# Design review: an antibody Fv against a plasmid stabilization protein

The target is a plasmid stabilization protein from Candidatus Uhrbacteria, or possibly one domain of it.

Target sequence: MASRLAVAPLALRDTLAIARYIARDNPDAAVSFITALETTGHALAEMSEMGRRLAFQHPALHNVRHMRVSRAFSAYLIFYRPVHKGVEMIRVLHGARDFPSLFKTER

Starting Fv: VH: QVQLVESGGGLIQPGGSLRLSCAASGFTFSNYAMSWVRQAPGKGLEWVSVIYFGGNTDYADSVKGRFTISRDNSKNTLYLQMNSLRAEDTAVYYCARVINYTNALVYWGQGTLVTVSS VL: QSALTQPPSASGSPGQSVTISCTGTSSNVGYIGLVSWYQQHPGKAPKLMIYEVSKRPSGVPDRFSGSKSGNTASLTVSGLQAEDEADYYCSSDDYSLDVTVFGGGTKLTVL

Backbone model:
Amino acid sequence: MASRLAVAPLALRDTLAIARYIARDNPDAAVSFITALETTGHALAEMSEMGRRLAFQHPALHNVRHMRVSRAFSAYLIFYRPVHKGVEMIRVLHGARDFPSLFKTER
Amino acid sequence: QVQLVESGGGLIQPGGSLRLSCAASGFTFSNYAMSWVRQAPGKGLEWVSVIYFGGNTDYADSVKGRFTISRDNSKNTLYLQMNSLRAEDTAVYYCARVINYTNALVYWGQGTLVTVSS
Amino acid sequence: QSALTQPPSASGSPGQSVTISCTGTSSNVGYIGLVSWYQQHPGKAPKLMIYEVSKRPSGVPDRFSGSKSGNTASLTVSGLQAEDEADYYCSSDDYSLDVTVFGGGTKLTVL
Repeated sequence: MASRLAVAPLALRDTLAIARYIARDNPDAAVSFITALETTGHALAEMSEMGRRLAFQHPALHNVRHMRVSRAFSAYLIFYRPVHKGVEMIRVLHGARDFPSLFKTER
Repeated sequence: QVQLVESGGGLIQPGGSLRLSCAASGFTFSNYAMSWVRQAPGKGLEWVSVIYFGGNTDYADSVKGRFTISRDNSKNTLYLQMNSLRAEDTAVYYCARVINYTNALVYWGQGTLVTVSS
Repeated sequence: QSALTQPPSASGSPGQSVTISCTGTSSNVGYIGLVSWYQQHPGKAPKLMIYEVSKRPSGVPDRFSGSKSGNTASLTVSGLQAEDEADYYCSSDDYSLDVTVFGGGTKLTVL
């Protein structure tokens, strides 16, 4: 069976917002961002241990890892967790954001 | 028509410096990552550096600390500042446009020769 | 030493198929494996033939195809023609080192 890449609703919203932001100045780069995200996401689904664990403690996030989208989009991070035979993308965020506060409020 | 034209090559002694330029036309220069690749006479291709459209850069270990890639989007020009040149830096230097996020190089200039010899 | 290993030469007769291998490591070809292939005729700049393992840029004939298995990528040239005689280089990103690497090149001769 092929490894599975699941995308949480917030990760989808993050992706679309970032792509729209990039597209204001560079529509080709926005398409490239989507393609890079899909390619890296599928690689993570096959090798879920590739990303780094989070540097802060949070009970709901203990199994969450992160990895940059690509060399070209190194400012953006994929936050994900392993699931049965794959991964789930939880968020896609710019690396300068305050990650702990961004994860506290979603239920 | 996409065109990339390198210039600034020549003969230099070891320890010297040169700045290469690559004039770009036929596309929106600021939208694309750009790369330098070199080829020593009779040898294969060696990747040198990339500058992404966001300004971040990567370098081959063989040139890190000695070479600096930069761009001036207002002049549609890519640069390679080469310092502390060594004999092994002798090569034809190509500039190239990256096709997308993958560092695949879709358009290439004709190259400029740098010879480092005493 | 090239970071990616290619055979130094390959040959075939017109109309035959030839496959050129490119072997790397788990941090480059075997990882995400965004492999590209370049054709270079003598005295000319390289030309992109394949990117992202198997995609062809516009204007490259479909008799050029690419694939990957594990740490090895392959370029297959089918229906060999005289103009296919050239040097061929593979390339891959290396994600552990944040560099791009080339193979040593393969001289393809059409007999």

The site combines a largely helical stretch, D25 to A43, with M50 and a strand and loop running from M67 to S74. Numbering is sequential along each chain, not by an antibody scheme. All structures and binding outcomes here are computational estimates, and none has been measured. Each mutant is built on and compared with the baseline, the best design so far.

## Mutant 1

With heavy-chain Y32→D + Y101→F installed, the Fv is predicted to be a far inferior binder. In the baseline, Y32 hydrogen-bonds to target D28, and Y101 to target T39. The mutant has no reliable pose. Charge repulsion at D28 and the missing hydroxyl at 101 are both plausible costs.

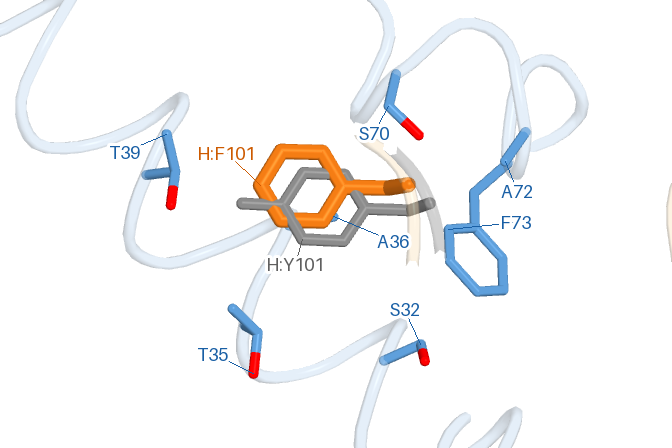
Heavy-chain Y101→F near target T35, T39 and F73, with the old side chain gray, the new one orange and target residues blue. Only one of the repeated predictions is pictured each time, with dashes for its possible hydrogen bonds; some don't hold up in repeat predictions, and the text doesn't count them.

## Mutant 2

Where heavy-chain D58→I + N100→L is made, predicted affinity falls sharply. D58 forms a salt bridge with target R71, while N100 only grazes target S32. The mutant cannot be placed with confidence. Losing the charge pair seems the likelier cause, though neither edit is tested alone.

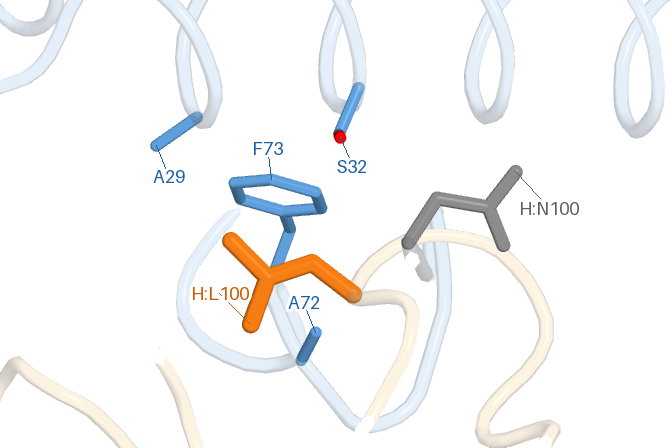
Heavy-chain N100→L near target A29, S32 and F73.

## Mutant 3

Light-chain D93→E + V99→T: modelled binding deteriorates greatly versus the baseline. Both original residues hold target R71, D93 by a salt bridge and V99 by a backbone hydrogen bond. No dependable pose emerges even though the charge is kept, suggesting that geometry around this arginine also matters.

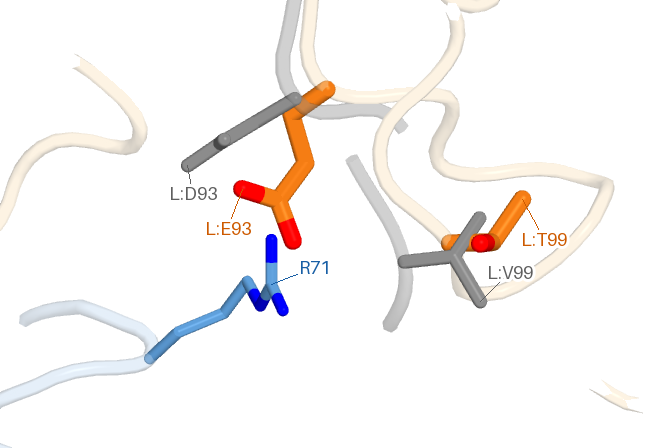
Light-chain D93→E + V99→T around target R71, overlaid on the baseline pose.

## Mutant 4

Heavy-chain N31→H + light-chain Y95→E seems to help predicted binding. H31 still rests against target N26, trading a backbone hydrogen bond there for a hydrogen bond to target D28. Y95 scarcely reaches target R68, whereas E95 forms a salt bridge with it. Either new contact could explain the gain, and both edits enter the baseline.

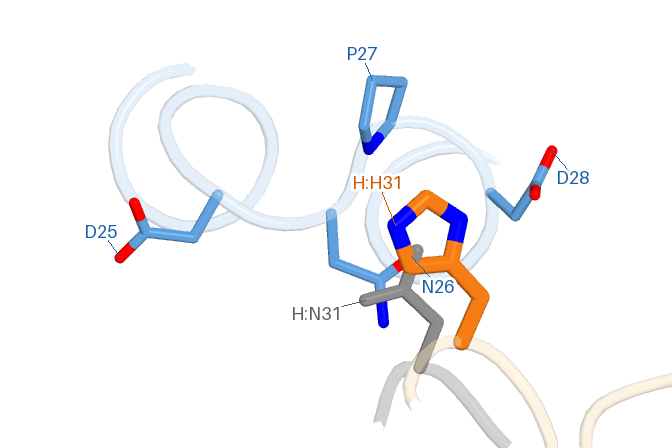
Heavy-chain N31→H beside target N26 and D28.

## Mutant 5

Light-chain E95→D + T100→E is expected to lower affinity severely. The baseline pairs E95 with target R68 and hydrogen-bonds T100 to target R71; the mutant's placement is uncertain. Aspartate may be too short at 95, and glutamate may crowd the acids already around R71.

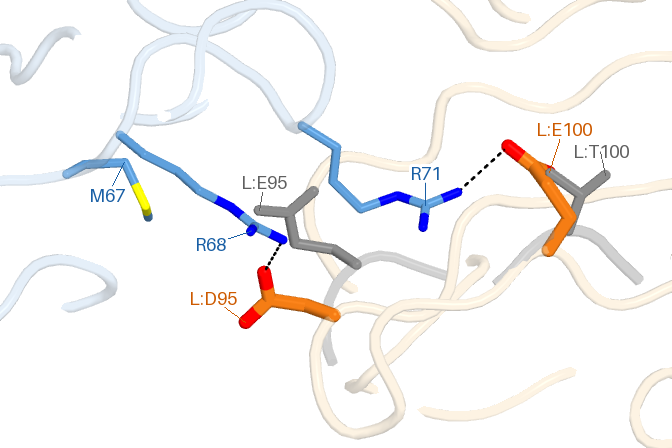
Light-chain E95→D + T100→E near target R68 and R71.

## Mutant 6

With heavy-chain H31→Y + Y101→A installed, the Fv is modelled as an inferior binder. Y31 contacts target N26 and P27 but lacks the D28 hydrogen bond. A101 keeps target S32 and T35 while losing A36, F73 and the T39 hydrogen bond. A new hydrogen bond from heavy-chain Y52 to target R71 apparently cannot compensate.

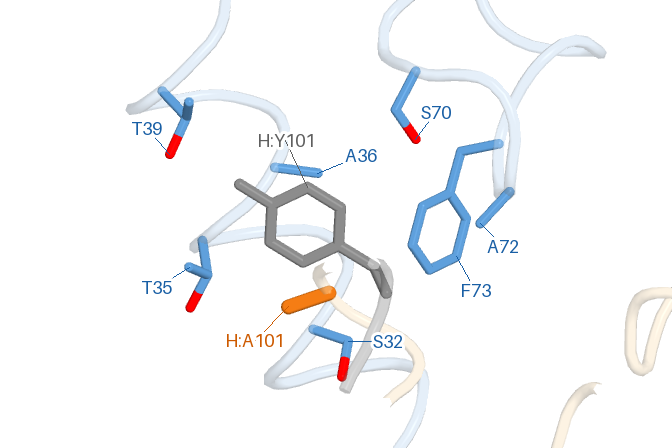
Heavy-chain Y101→A near target T35, A36, T39 and F73.

## Mutant 7

Where light-chain I32→P + T100→D is made, computed affinity drops. P32 loses contact with target A43, which light-chain Y31 picks up, and heavy-chain Y101 loses its bond to target T39. These losses seem to outweigh gains at target R71, where D100 turns a hydrogen bond into a salt bridge and heavy-chain Y52 adds a hydrogen bond.

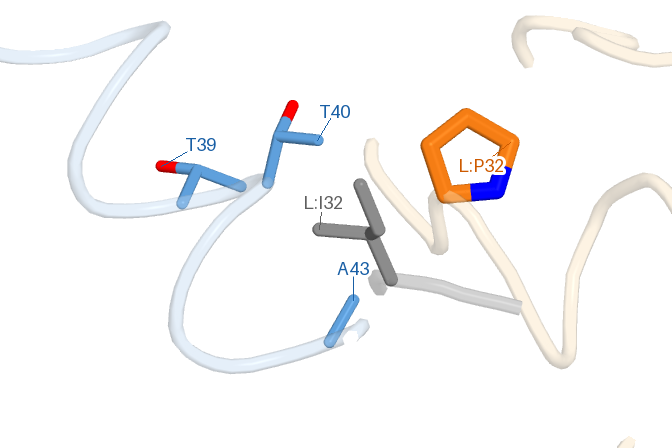
Light-chain I32→P near target T39, T40 and A43.

## Mutant 8

Heavy-chain N56→W + light-chain Y31→L: predicted binding deteriorates badly. In the baseline, N56 hydrogen-bonds to the backbone of target R71, and Y31 lies against target M47 and M50. Tryptophan may be too bulky, or leucine may cover the methionines poorly, but there is no trustworthy pose to check.

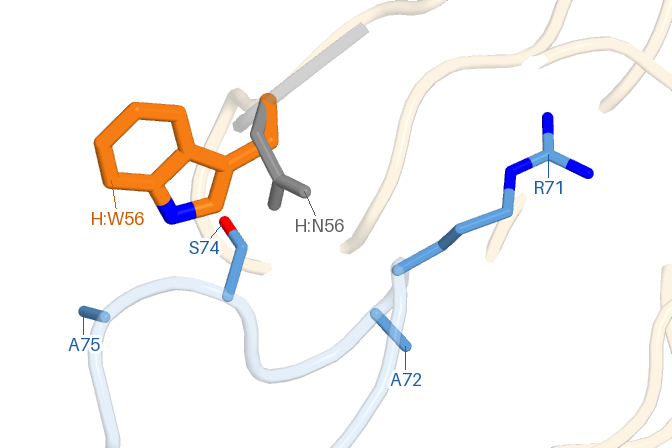
Heavy-chain N56→W near target R71, A72 and S74, overlaid on the baseline pose.

## Mutant 9

Heavy-chain N100→Y + Y101→H seems to make little difference to predicted binding. Y100 settles against target A29 and S32, where asparagine only brushes S32. H101 stays on the target helix but gives up F73 and the T39 hydrogen bond. Elsewhere, heavy-chain Y32 gains packing on target D28 and heavy-chain N56 loses its hydrogen bond. Gains and losses may cancel, and the baseline is unchanged.

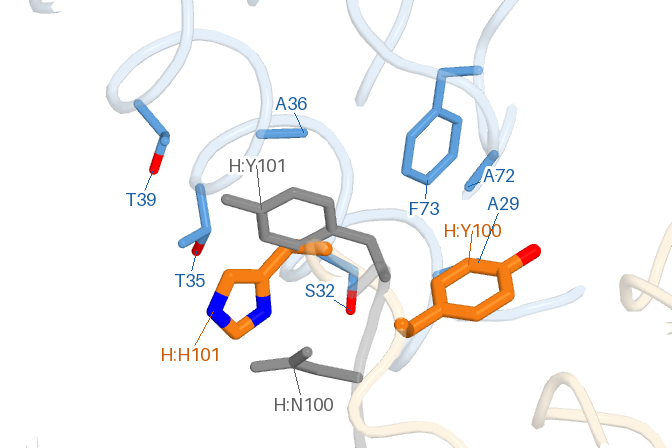
Heavy-chain N100→Y + Y101→H near target A29, S32, T35 and A36.

## Mutant 10

Heavy-chain F53→Y + light-chain D93→P is expected to lower affinity greatly. F53 sits on target A29 and F73, a nonpolar patch that may not accept a hydroxyl. Proline removes the acid that pairs with target R71 and may distort the loop. The mutant yields no convincing complex.

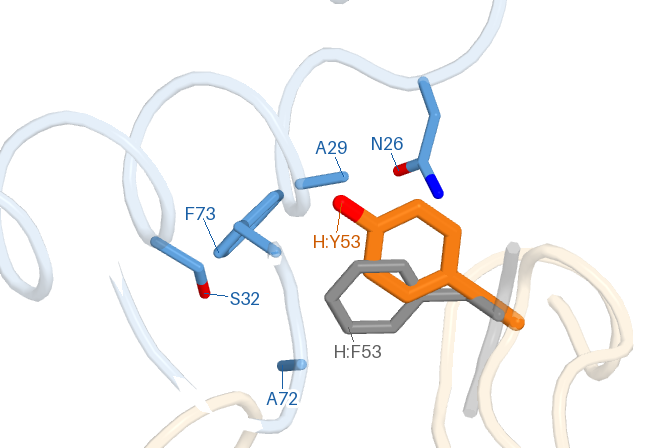
Heavy-chain F53→Y near target A29 and F73, overlaid on the baseline pose.

## Mutant 11

With heavy-chain Y32→W + light-chain I32→V installed, the Fv is predicted to be a superior binder. W32 packs against target D28 in place of tyrosine's hydrogen bond, and the smaller V32 retains target A43. Heavy-chain N56 loses its bond to the target R71 backbone. Improved shape fit is possible, but the contacts do not clearly explain the gain. Both edits join the baseline.

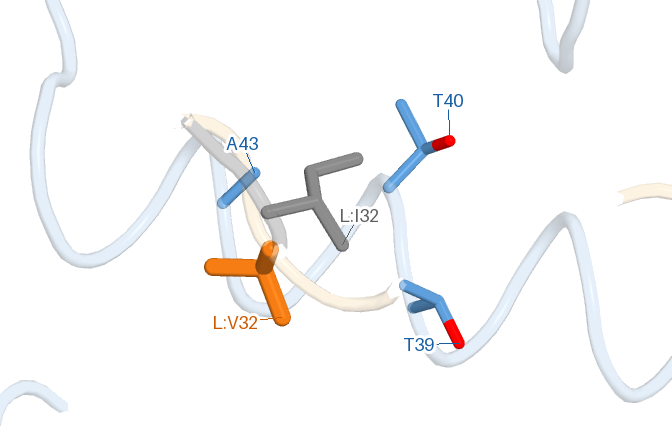
Light-chain I32→V near target T39, T40 and A43.

## Mutant 12

Where heavy-chain W32→Q + Y101→K is made, modelled affinity plunges. Q32 hardly meets target D28, and K101 keeps target T35 and A36 but loses F73 and T39. Heavy-chain H31 also loses its D28 hydrogen bond, and light-chain Y31 leaves target M67. Flexible polar side chains seem poor substitutes for this pair of rings.

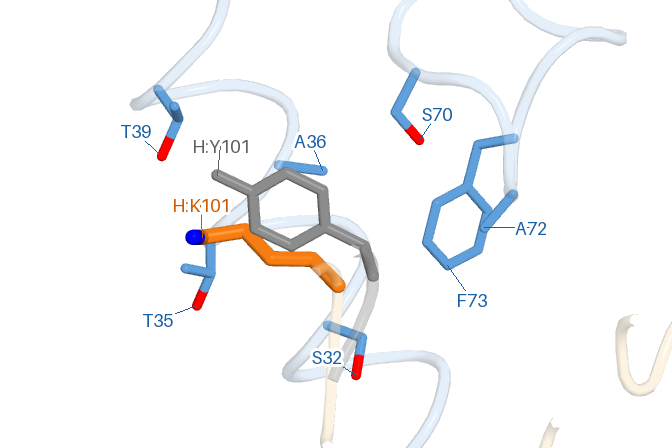
Heavy-chain Y101→K near target T35, A36, T39 and F73.

## Mutant 13

Heavy-chain Y52→E + N100→T: computed binding falls far below the baseline. Y52 lies against target R71 and A72, while N100 makes only marginal contact with target S32. The mutant's pose is unresolved, but an extra acid near R71 may be no replacement for aromatic packing.

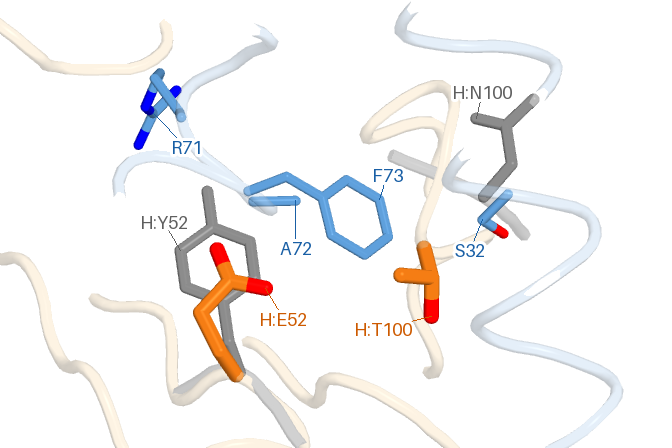
Heavy-chain Y52→E + N100→T near target S32, R71 and A72, overlaid on the baseline pose.

## Mutant 14

Light-chain E95→D + T100→Q seems to hurt predicted binding badly. Neither new residue holds a stable contact, so the salt bridge from 95 to target R68 and the hydrogen bond from 100 to target R71 disappear. Light-chain V99 also loses its backbone bond to R71. This fits a need for glutamate's reach at 95, although Q100 may share the blame.

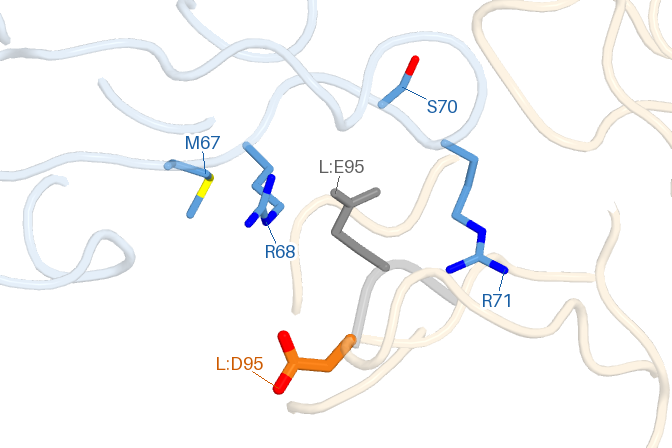
Light-chain E95→D near target R68 and R71.

## Mutant 15

Heavy-chain H31→D + D58→N is expected to lower affinity steeply. The first edit puts an acid where histidine hydrogen-bonds to target D28, and the second neutralizes a salt-bridge partner of target R71. Both plausibly spoil the charge match, though no reliable pose confirms it.

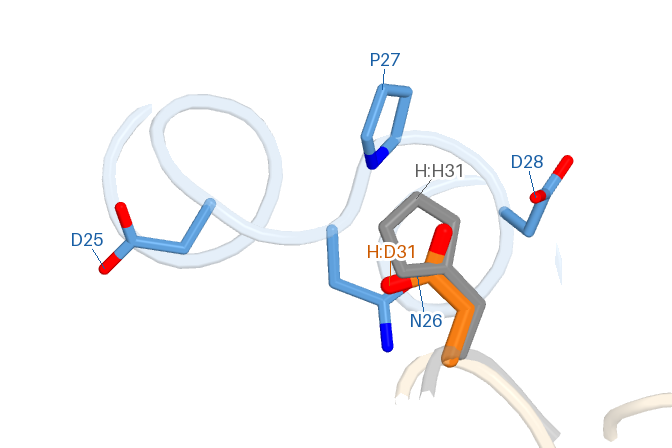
Heavy-chain H31→D beside target N26 and D28, overlaid on the baseline pose.

## Mutant 16

With light-chain D93→Y + E95→D installed, the Fv is predicted to be a much weaker binder. The baseline residues form salt bridges with target R71 and R68, respectively. Removing one acid and shortening the other may loosen both anchors, and the mutant finds no well-defined placement.

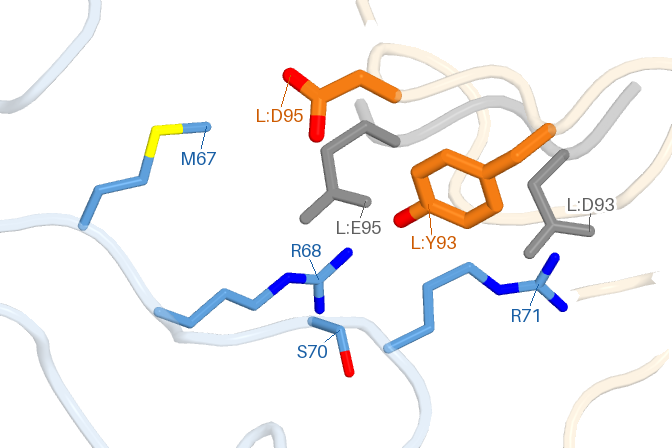
Light-chain D93→Y + E95→D near target R68 and R71, overlaid on the baseline pose.

## Mutant 17

Where heavy-chain F53→I + Y101→D is made, predicted affinity drops sharply. Both original rings touch target F73, with F53 also covering target A29, and Y101 target T35, A36 and T39. No credible pose remains, perhaps because aromatic packing is lost and a charge enters a largely uncharged patch.

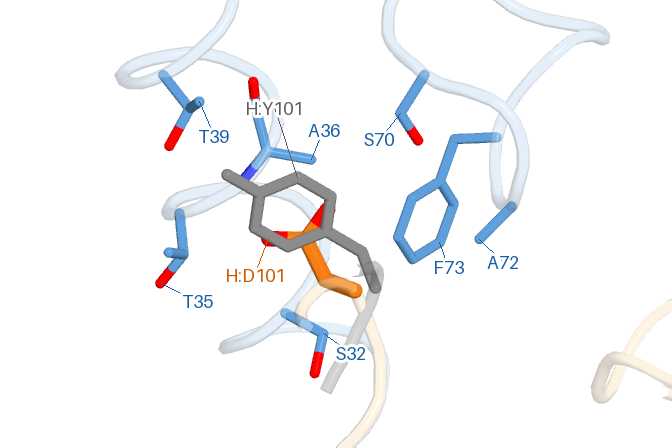
Heavy-chain Y101→D near target T35, A36, T39 and F73.

## Mutant 18

Heavy-chain Y52→H + light-chain V32→I: modelled binding deteriorates versus the baseline. H52 keeps target A72 but no longer packs against target R71. The restored I32 touches target M50 as well as A43. Lost arginine packing is a plausible cause, but the reversion may also contribute.

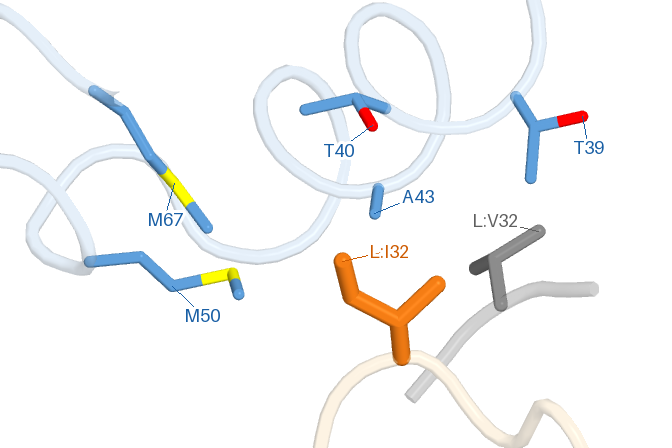
Light-chain V32→I near target A43, M50 and M67.

## The resulting design

The best design is mutant 11, carrying heavy-chain N31→H + Y32→W and light-chain I32→V + Y95→E. It is predicted to bind far better than the starting Fv, with moderate confidence in the modelled interface.

Final Fv: VH: QVQLVESGGGLIQPGGSLRLSCAASGFTFSHWAMSWVRQAPGKGLEWVSVIYFGGNTDYADSVKGRFTISRDNSKNTLYLQMNSLRAEDTAVYYCARVINYTNALVYWGQGTLVTVSS VL: QSALTQPPSASGSPGQSVTISCTGTSSNVGYVGLVSWYQQHPGKAPKLMIYEVSKRPSGVPDRFSGSKSGNTASLTVSGLQAEDEADYYCSSDDESLDVTVFGGGTKLTVL

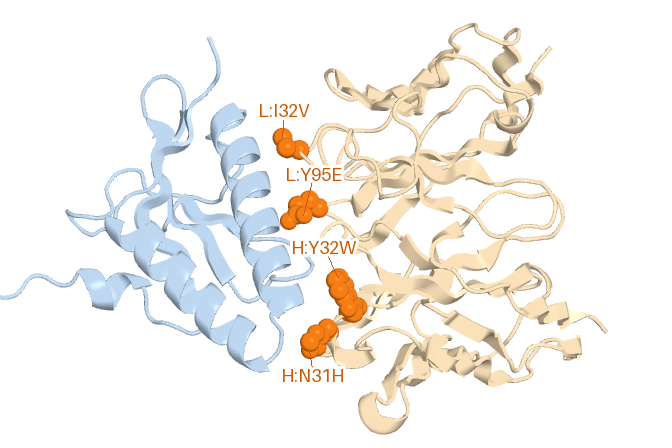
The final complex, with the target pale blue, the Fv pale orange and side chains that differ from the start as orange spheres.

## What this target wants

Every mutant carries two edits, so preferences at single positions are inferences.

The predictions favor precisely placed acids around the target's two interface arginines. Target R71 takes salt bridges from heavy-chain D58 and light-chain D93, packing from heavy-chain Y52, and hydrogen bonds from light-chain T100 and the backbone at light-chain D98 and V99. Target R68 pairs with light-chain E95 and D98.

On the less polar surface, they favor aromatic rings. Heavy-chain F53 and Y101 share target F73, Y101 also hydrogen-bonds to target T39, and light-chain Y31 covers target M50 and M67. A small branched side chain, light-chain V32, suits target A43. Around target N26 and D28, the favored pair is heavy-chain H31 for hydrogen bonding and W32 for broad packing.

The predictions disfavor designs with acids at heavy-chain 31 or 32, a shorter acid at light-chain 95, replacements for heavy-chain D58 or light-chain D93 or T100, or nonaromatic residues at heavy-chain 52, 53 or 101. No mutant that adds negative charge near target R71 improves predicted binding, so side-chain length and fit appear to matter alongside charge.